# An antibody Fv against a Cytophagaceae DUF4160 protein

The starting design is an antibody Fv set against a strand, a loop and a helix of a DUF4160 domain-containing protein from Cytophagaceae. All structures and binding effects here are predictions and may be mistaken.

Target: MPTIFRKQGWRVFFYSNEGNEQMHIHAIKGETEVKYWISQKLNMISYANSFNLKPMQQREIEELLIEQLPRIIKTWNNYFNFYQ

Starting design: VH: EVQLVESGAEVKKPGASVKVSCKASGYTLKSSFSHWVRQAPGQRLEWMGWIMTSSDFTKYSQKFQDRVTITRDTSASTAYMELSSLRSEDTAIYYCARIQWAPKKEPSTDNQTEDIYWGQGTLVTVSS VL: QSALTQPASVSGSPGQSITISCTGTSSAVGRPAQRSWFQQHPGKAPKLMLYDQRKRPSGVSSRFSGSKSGNTASLTISGLQAEDEADYYCSSYESFFLFVFGGGTKLTVL

In silico complex, binder last:
């Protein structure tokens, strides 16, 4: 479970065995869990599913993911694409 | 198959507002987001803003932030872009763009992530 | 990064290779910029040709390739064909959730 970053109480990571899947991330904060799909084509995120996610938390994590999107894309690609 | 259908062409006077719709049809929508881009005649593409379909979270270009409002109606699979205080330089084709996601069973079969779906464009003409 | 600079036009003969450049500045916060390329024929919506500097969507010919060196991204079209005549736009995702488009490059096939 490589961690991409920790910020504002969120841990954002991916599973090491999911490299052939559509690019995505998992985020956890306390009892809250959320998954977002990543669009490299438009440099955007897309909500997938969640557990115990409140509306204000959703805005918080979405803003954070968008702010960090270049880092997320680079970290995923460096981890899964060894011959860049 | 996925289609994005924008509302029809509009003619407006300076000072008016326009609201362009973008409806996704012909597919099952799991999650997506919508961008709005315009192109004046002979000019470059200009990004106006986006909305996430999962929430009301929006971002606007600094150029348009005082005049643009992007909204959504998830029950109708529709996004809207409203531009107020129209001027002649707002004459342009307005595009929406979305990415559609399909259920994932195999990592390499993500057939929706390699395509971006564009609306047909909506011509808005602002003339006195 | 506030602007992307592209040449206004380039031209080539059928079968030749051409390269379109796109130069910007580094992000103010030091994050790497992601570059994409769109093709637009007159009266049509833009089509994504390359993303993440060099990745091709499904259905895009291998004649289209990309590279990046420093703040300059390049689109190379090999084996030029008449249907490649179009406007080409680079774009960048910036830190503050802004998409920036270059001014566009008109490709003429002579």
């Amino acid at each position: 479970m490589p961690t991409i970053f920790r910020k504002q109480g969120w841990r954002v990571f991916f599973y090491s065995n999911e490299g052939n899947e559509q690019m995505h991330i998992h985020a956890i904060k306390g009892e809250t869990e959320v998954k977002y799909w990543i669009s490299q084509k438009l440099n955007m995120i897309s909500y997938a599913n969640s557990f115990n996610l409140k509306p204000m938390q959703q805005r918080e994590i979405e803003e954070l993911l968008i702010e960090q999107l270049p880092r997320i894309i680079k970290t995923w690609n460096n981890y899964f694409n060894f011959y860049q | 198959e996925v289609q994005l259908v924008e509302s029809g062409a509009e003619v407006k006077k300076p000072g008016a507002s326009v609201k362009v719709s973008c409806k996704a049809s012909g597919y099952t929508l799991k999650s997506s987001f919508s961008h709005w881009v315009r192109q004046a005649p002979g000019q470059r593409l200009e990004w106006m803003g986006w909305i996430m379909t999962s929430s009301d979270f929006t971002k606007y270009s600094q150029k348009f932030q005082d005049r643009v409002t992007i909204t959504r109606d998830t029950s109708a699979s529709t996004a809207y872009m409203e531009l107020s205080s129209l001027r002649s330089e707002d004459t342009a084709i307005y595009y929406c763009a979305r990415i559609q996601w399909a259920p994932k069973k195999e990592p390499s079969t993500d057939n929706q992530t390699e395509d971006i779906y564009w609306g047909q464009g909506t011509l808005v003409t602002v003339s006195s | 990064q506030s602007a992307l600079t592209q040449p206004a036009s380039v031209s080539g003969s059928p079968g030749q290779s051409i390269t379109i450049s796109c130069t910007g500045t580094s992000s103010a916060v030091g994050r790497p910029a992601q570059r994409s390329w769109f093709q637009q024929h007159p009266g049509k919506a833009p089509k994504l040709m390359l993303y993440d500097q060099r990745k091709r969507p499904s259905g895009v010919s291998s004649r289209f390739s990309g590279s990046k060196s420093g703040n300059t991204a390049s689109l190379t079209i090999s084996g030029l064909q008449a249907e490649d005549e179009a406007d080409y736009y680079c774009s960048s995702y910036e830190s503050f959730f802004l998409f920036v488009f270059g001014g566009g490059t008109k490709l003429t096939v002579l």

Numbering is sequential along each chain. Heavy F33, W50 and M52 cover target strand residues M44 and I45, while heavy W101 lies against W37–S39. Heavy CDR-H3 and the light framework surround the target's K41–L42 loop. Heavy S55 and F57 and light Y93 and F97 follow the target helix from E62 to P70.

## Heavy S55→W and D115→S

This step ranks far lower and yields no reliable pose. Heavy S55, in CDR-H2, hydrogen-bonded to target E62, whereas heavy D115 only grazed K41. Tryptophan may crowd the helix, though either mutation could be responsible.

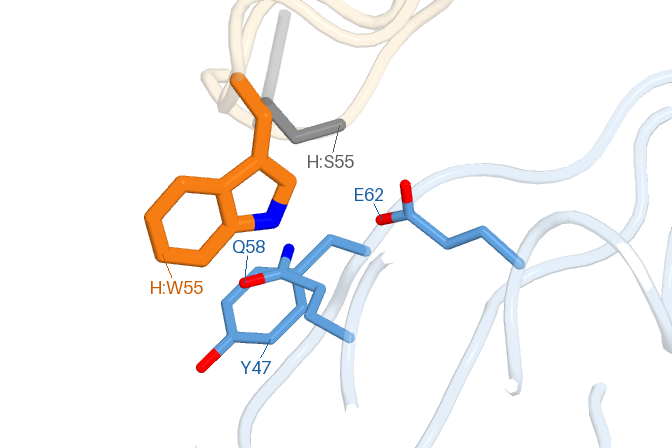
Heavy S55→W overlaid on the earlier pose near target Y47, Q58 and E62, with the old side chain gray, the new orange and the target blue. The close-ups each come from a single predicted structure, whose polar contacts are dashed; the description keeps to bonds found in a majority of the models.

## Heavy S32→D and F57→Y

The pair is predicted to be harmless but no better, so the start remains the current lead. Heavy D32 gains a hydrogen bond to target S46 as heavy S31 loses one, an apparently even trade. The ring at heavy 57 moves from target E62 and E63 to R59, E63 and I66.

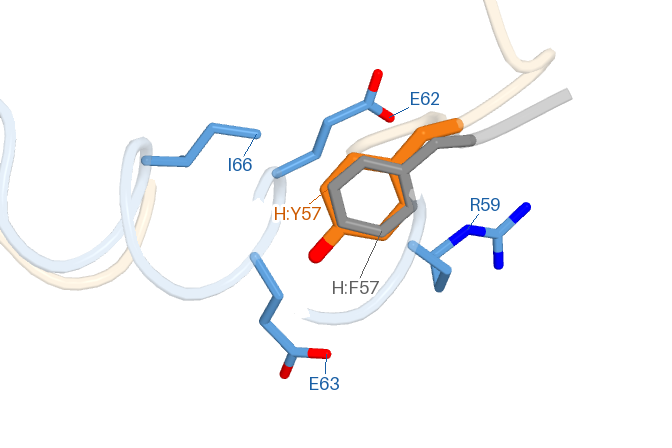
Heavy F57→Y beside target R59, E62, E63 and I66.

## Heavy H35→Y, S55→K and I99→Y

The modelled interface deteriorates sharply, leaving no credible pose. Heavy H35 skimmed target M44 and heavy I99 rested on L42, where tyrosines may not fit. Lysine at heavy 55 could in principle pair with target E62, but does not rescue the combination.

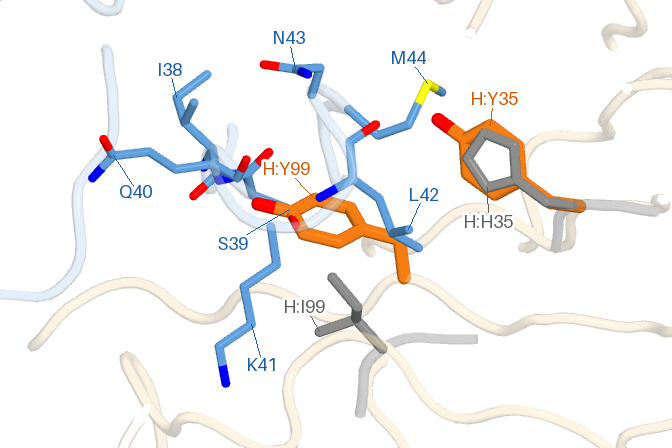
Heavy I99→Y and H35→Y overlaid on the earlier pose near target I38–M44.

## Heavy S54→G and D115→L, light K55→R

This variant ranks much lower, its placement uncertain. Light K55 hydrogen-bonded to target Q40, as arginine also could, and both heavy residues made only marginal contact. The contacts do not explain the drop.

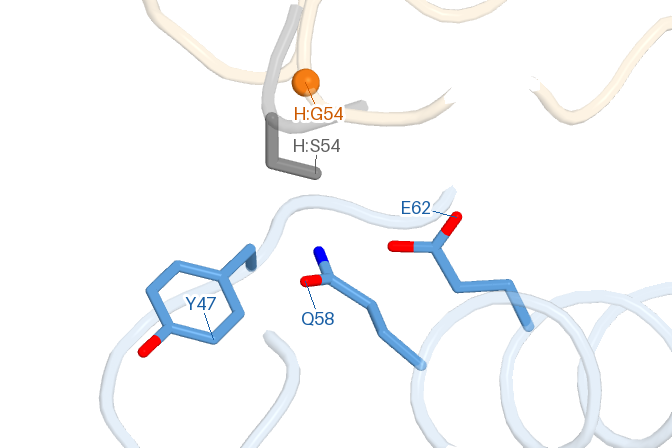
Heavy S54→G near target Y47, Q58 and E62.

## Heavy A102→P, light K55→F

These mutations are predicted to be helpful and give a new lead. Heavy P102 gains contact with target W37 and may stiffen CDR-H3. Light F55 trades the hydrogen bond to target Q40 for packing against K41, removing a positive charge near that lysine. The pose also shifts, pairing heavy D56 with target R59, so credit cannot be divided.

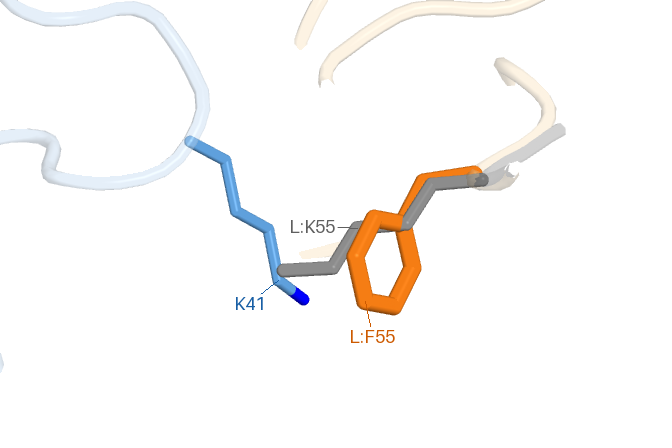
Light K55→F beside target K41, with the old binder overlaid on the new pose.

## Light F97→G and F99→Y

The modelled interface improves greatly, and both CDR-L3 mutations are carried forward. Light F97 lay against target N43, M44, I66 and L69; glycine merely brushes I66. Light Y99 just reaches target N43, where phenylalanine had no steady contact. Removing bulk may let the Fv settle differently: the heavy D56 salt bridge goes, but heavy I99 returns to target L42 and heavy E114 regains its backbone hydrogen bond to K41.

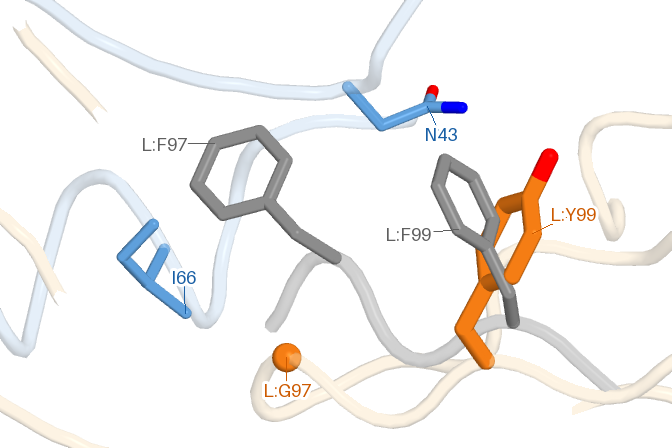
Light F97→G and F99→Y near target N43 and I66, with the old binder overlaid on the new pose.

## Heavy P103→D, light S95→D

The ranking hardly changes, and the current lead stands. Heavy 103 loses its contact with target Q22, while light D95 comes just within reach of P70. Both positions appear peripheral.

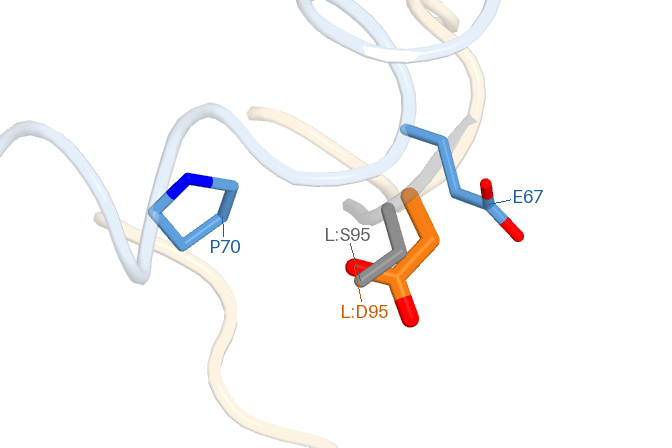
Light S95→D near target E67 and P70.

## Heavy F33→W and S55→V, light R31→Y

This step is predicted to be very harmful, and no dependable pose emerges. Tryptophan may be too large where heavy F33 met target M44, and valine lacks the hydroxyl that heavy S55 offered E62. Light R31 was only loosely near target E67 and Q68.

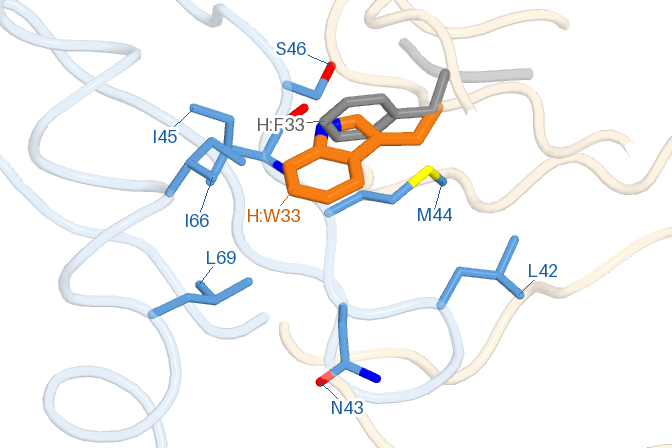
Heavy F33→W overlaid on the earlier pose near target L42–S46, I66 and L69.

## Heavy F57→Y, I99→V and E114→D

Together these rank higher and become the current lead. Heavy Y57 stays on target R59, E62 and E63, V99 on L42, and D114 keeps hydrogen bonds to S39 and K41. Heavy F33 now reaches target S39. Since F57→Y earlier appeared in a neutral step, the shorter CDR-H3 side chains may supply a closer fit, although neither is tested alone.

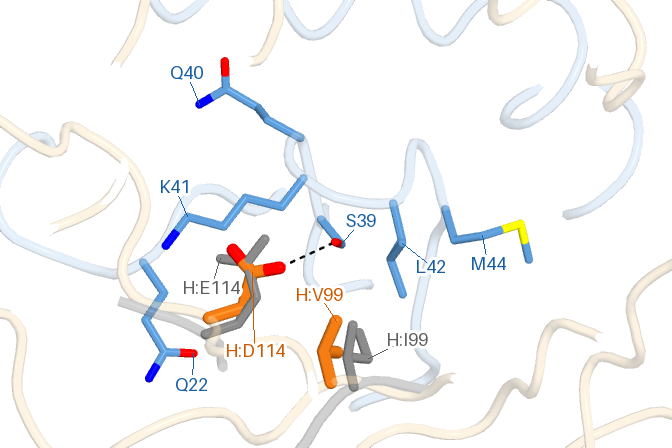
Heavy E114→D and I99→V beside target S39–L42 and M44.

## Heavy M52→L and Q112→M

The modelled interface improves, and the lead takes both mutations. Heavy L52 preserves methionine's contacts with target M44, I45 and E62 using a less flexible side chain. Heavy 112 leaves target Q40 and K41 for the N20–E21 loop, while heavy T113 settles against K41. Either change could account for the gain.

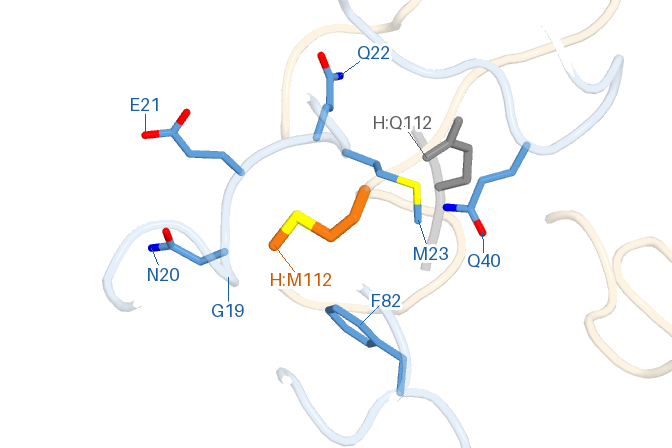
Heavy Q112→M near target G19–M23, Q40 and F82.

## Heavy S55→G, light Y51→A

The pair ranks far below the current lead. Heavy G55 forms backbone hydrogen bonds to target R59 and E62, replacing serine's contacts with Q58 and E62. Alanine removes the light framework ring that covered target Q40 and K41. The pose shifts and heavy F33 leaves target S39 and L42, suggesting that the new bonds cannot repay the lost packing.

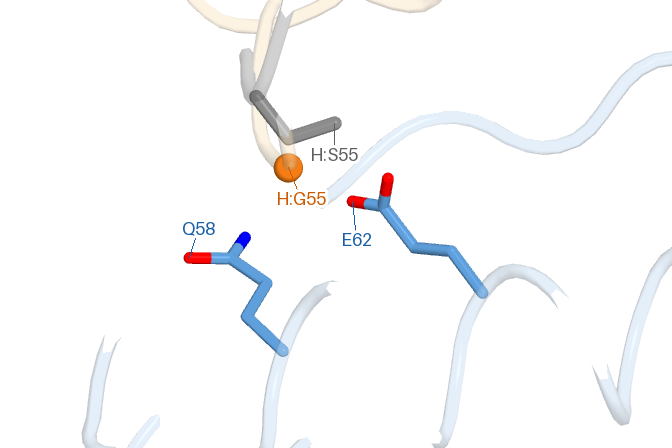
Heavy S55→G beside target Q58 and E62.

## Heavy L52→Y and I116→L, light Y99→H

The modelled interface deteriorates markedly. Heavy Y52 exchanges target M44 for I66, and heavy L116 loses K41 and nearly loses L42. In the current lead, light Y99 hydrogen-bonds to the backbone of target L42 and N43; the shorter histidine makes no steady contact. The shifted Fv seems to favor the helix at the loop's expense.

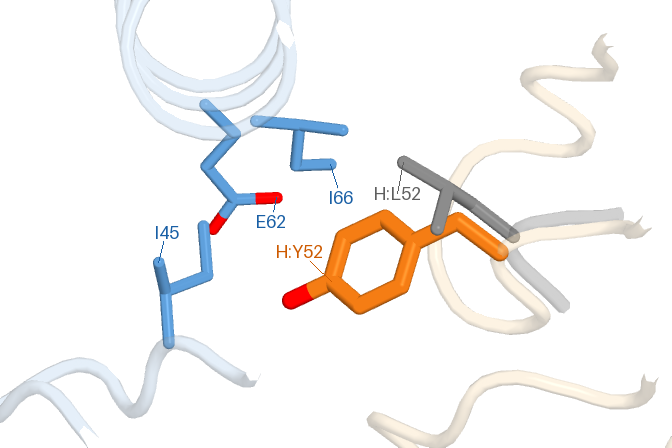
Heavy L52→Y near target I45, E62 and I66, with the old binder overlaid on the new pose.

## Heavy V99→F, light R31→E and F96→S

These mutations are predicted to be harmful. Heavy F99 keeps target S39 but loses L42, and heavy D110 loses its salt bridge to K41, consistent with a ring crowding this site. Light E31 gains target P70 and R71, while light S96 gives up phenylalanine's packing on E67.

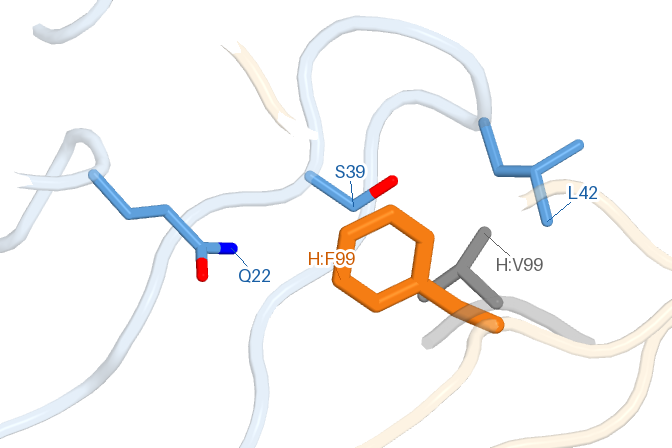
Heavy V99→F near target Q22, S39 and L42.

## Heavy S54→G, light F55→I and S95→G

This variant ranks lower. Light F55 now sits against target F82 and Y83 in the lead, an aromatic cluster that isoleucine abandons. Heavy G54 loses serine's contact with target Y47, and light 95 had little contact to lose. The lost ring packing is a plausible cause.

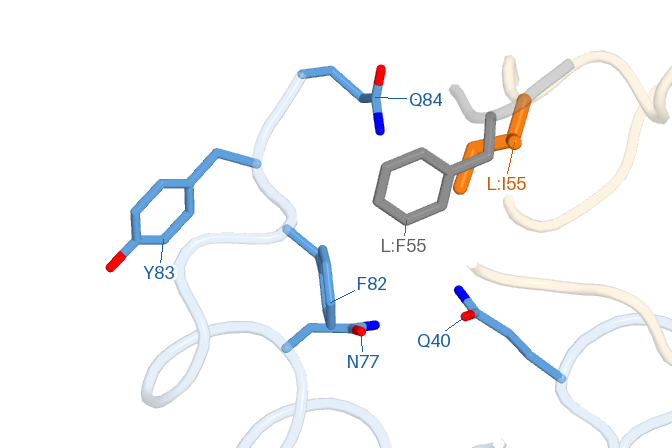
Light F55→I near target Q40, N77, F82 and Y83.

## Heavy Y57→E, light Y93→V

The predicted harm is large, with no trustworthy pose. Heavy 57 places a negative charge where tyrosine lay against target E62 and E63, inviting repulsion despite nearby R59. Valine probably cannot replace light Y93, which spanned target N43, L69 and P70 and hydrogen-bonded to the I66 backbone.

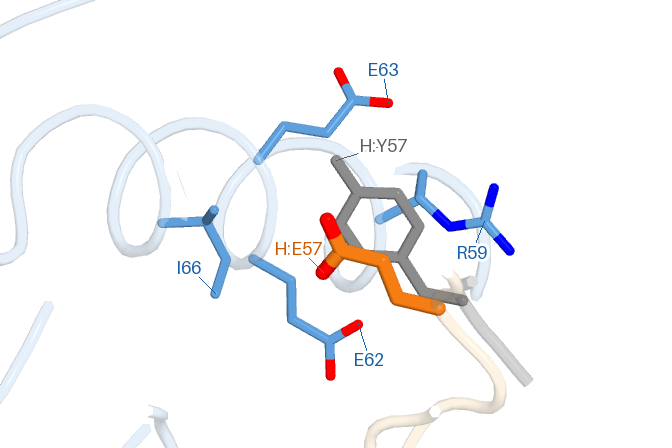
Heavy Y57→E overlaid on the earlier pose near target R59, E62, E63 and I66.

## Heavy S31→N and L52→K

The modelled interface deteriorates. Heavy N31, replacing a serine that skimmed target S46, hydrogen-bonds to the I45 backbone. Heavy K52, however, leaves target M44, I45 and E62 for I66. The pose shifts as it did with tyrosine here, suggesting that this largely nonpolar site prefers an aliphatic, uncharged residue.

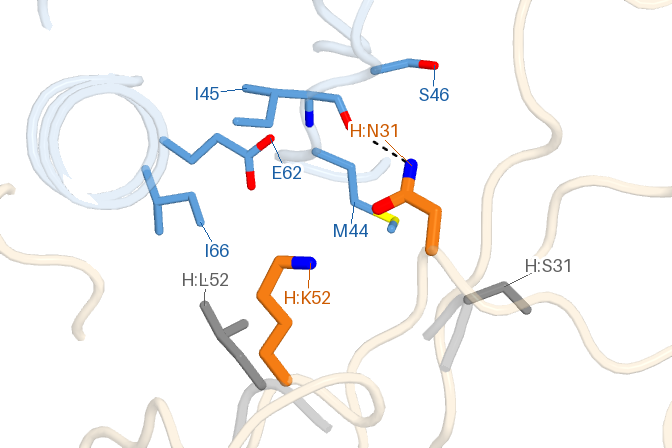
Heavy L52→K and S31→N near target M44–S46, E62 and I66, with the old binder overlaid on the new pose.

## What the target wants from a binder

The best design carries heavy M52→L, F57→Y, I99→V, A102→P, Q112→M and E114→D, with light K55→F, F97→G and F99→Y. It ranks far above the start, and its predicted interface is confident.

Final design: VH: EVQLVESGAEVKKPGASVKVSCKASGYTLKSSFSHWVRQAPGQRLEWMGWILTSSDYTKYSQKFQDRVTITRDTSASTAYMELSSLRSEDTAIYYCARVQWPPKKEPSTDNMTDDIYWGQGTLVTVSS VL: QSALTQPASVSGSPGQSITISCTGTSSAVGRPAQRSWFQQHPGKAPKLMLYDQRFRPSGVSSRFSGSKSGNTASLTISGLQAEDEADYYCSSYESFGLYVFGGGTKLTVL

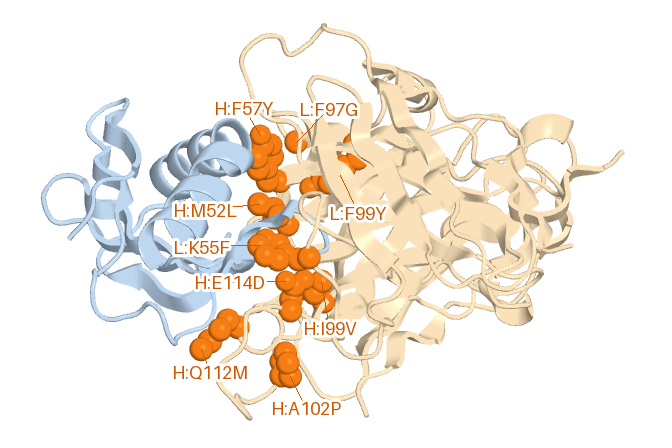
The final complex, with the target pale blue, the binder pale orange and mutated side chains as orange spheres.

Because mutations always came in groups, individual preferences are inferences. The predictions favor enclosing the target's S39–M44 segment: a compact aliphatic residue at heavy 99 on L42, leucine at heavy 52 on M44 and I45, and rings at heavy 33, 50 and 101 along the strands. Target K41 suits aspartates at heavy 110, 114 and 115, with light Y51 alongside, while the L42–N43 backbone offers hydrogen bonds to light Y99.

Along the target helix, the models favor serine at heavy 55, tyrosines at heavy 57 and light 93, and glycine at light 97. Target F82 and Y83 suit a ring at light 55. The predictions argue against replacing heavy S55, putting rings at heavy 99, tyrosine or lysine at heavy 52, or an acid at heavy 57, and stripping away the light-chain tyrosines that meet the target.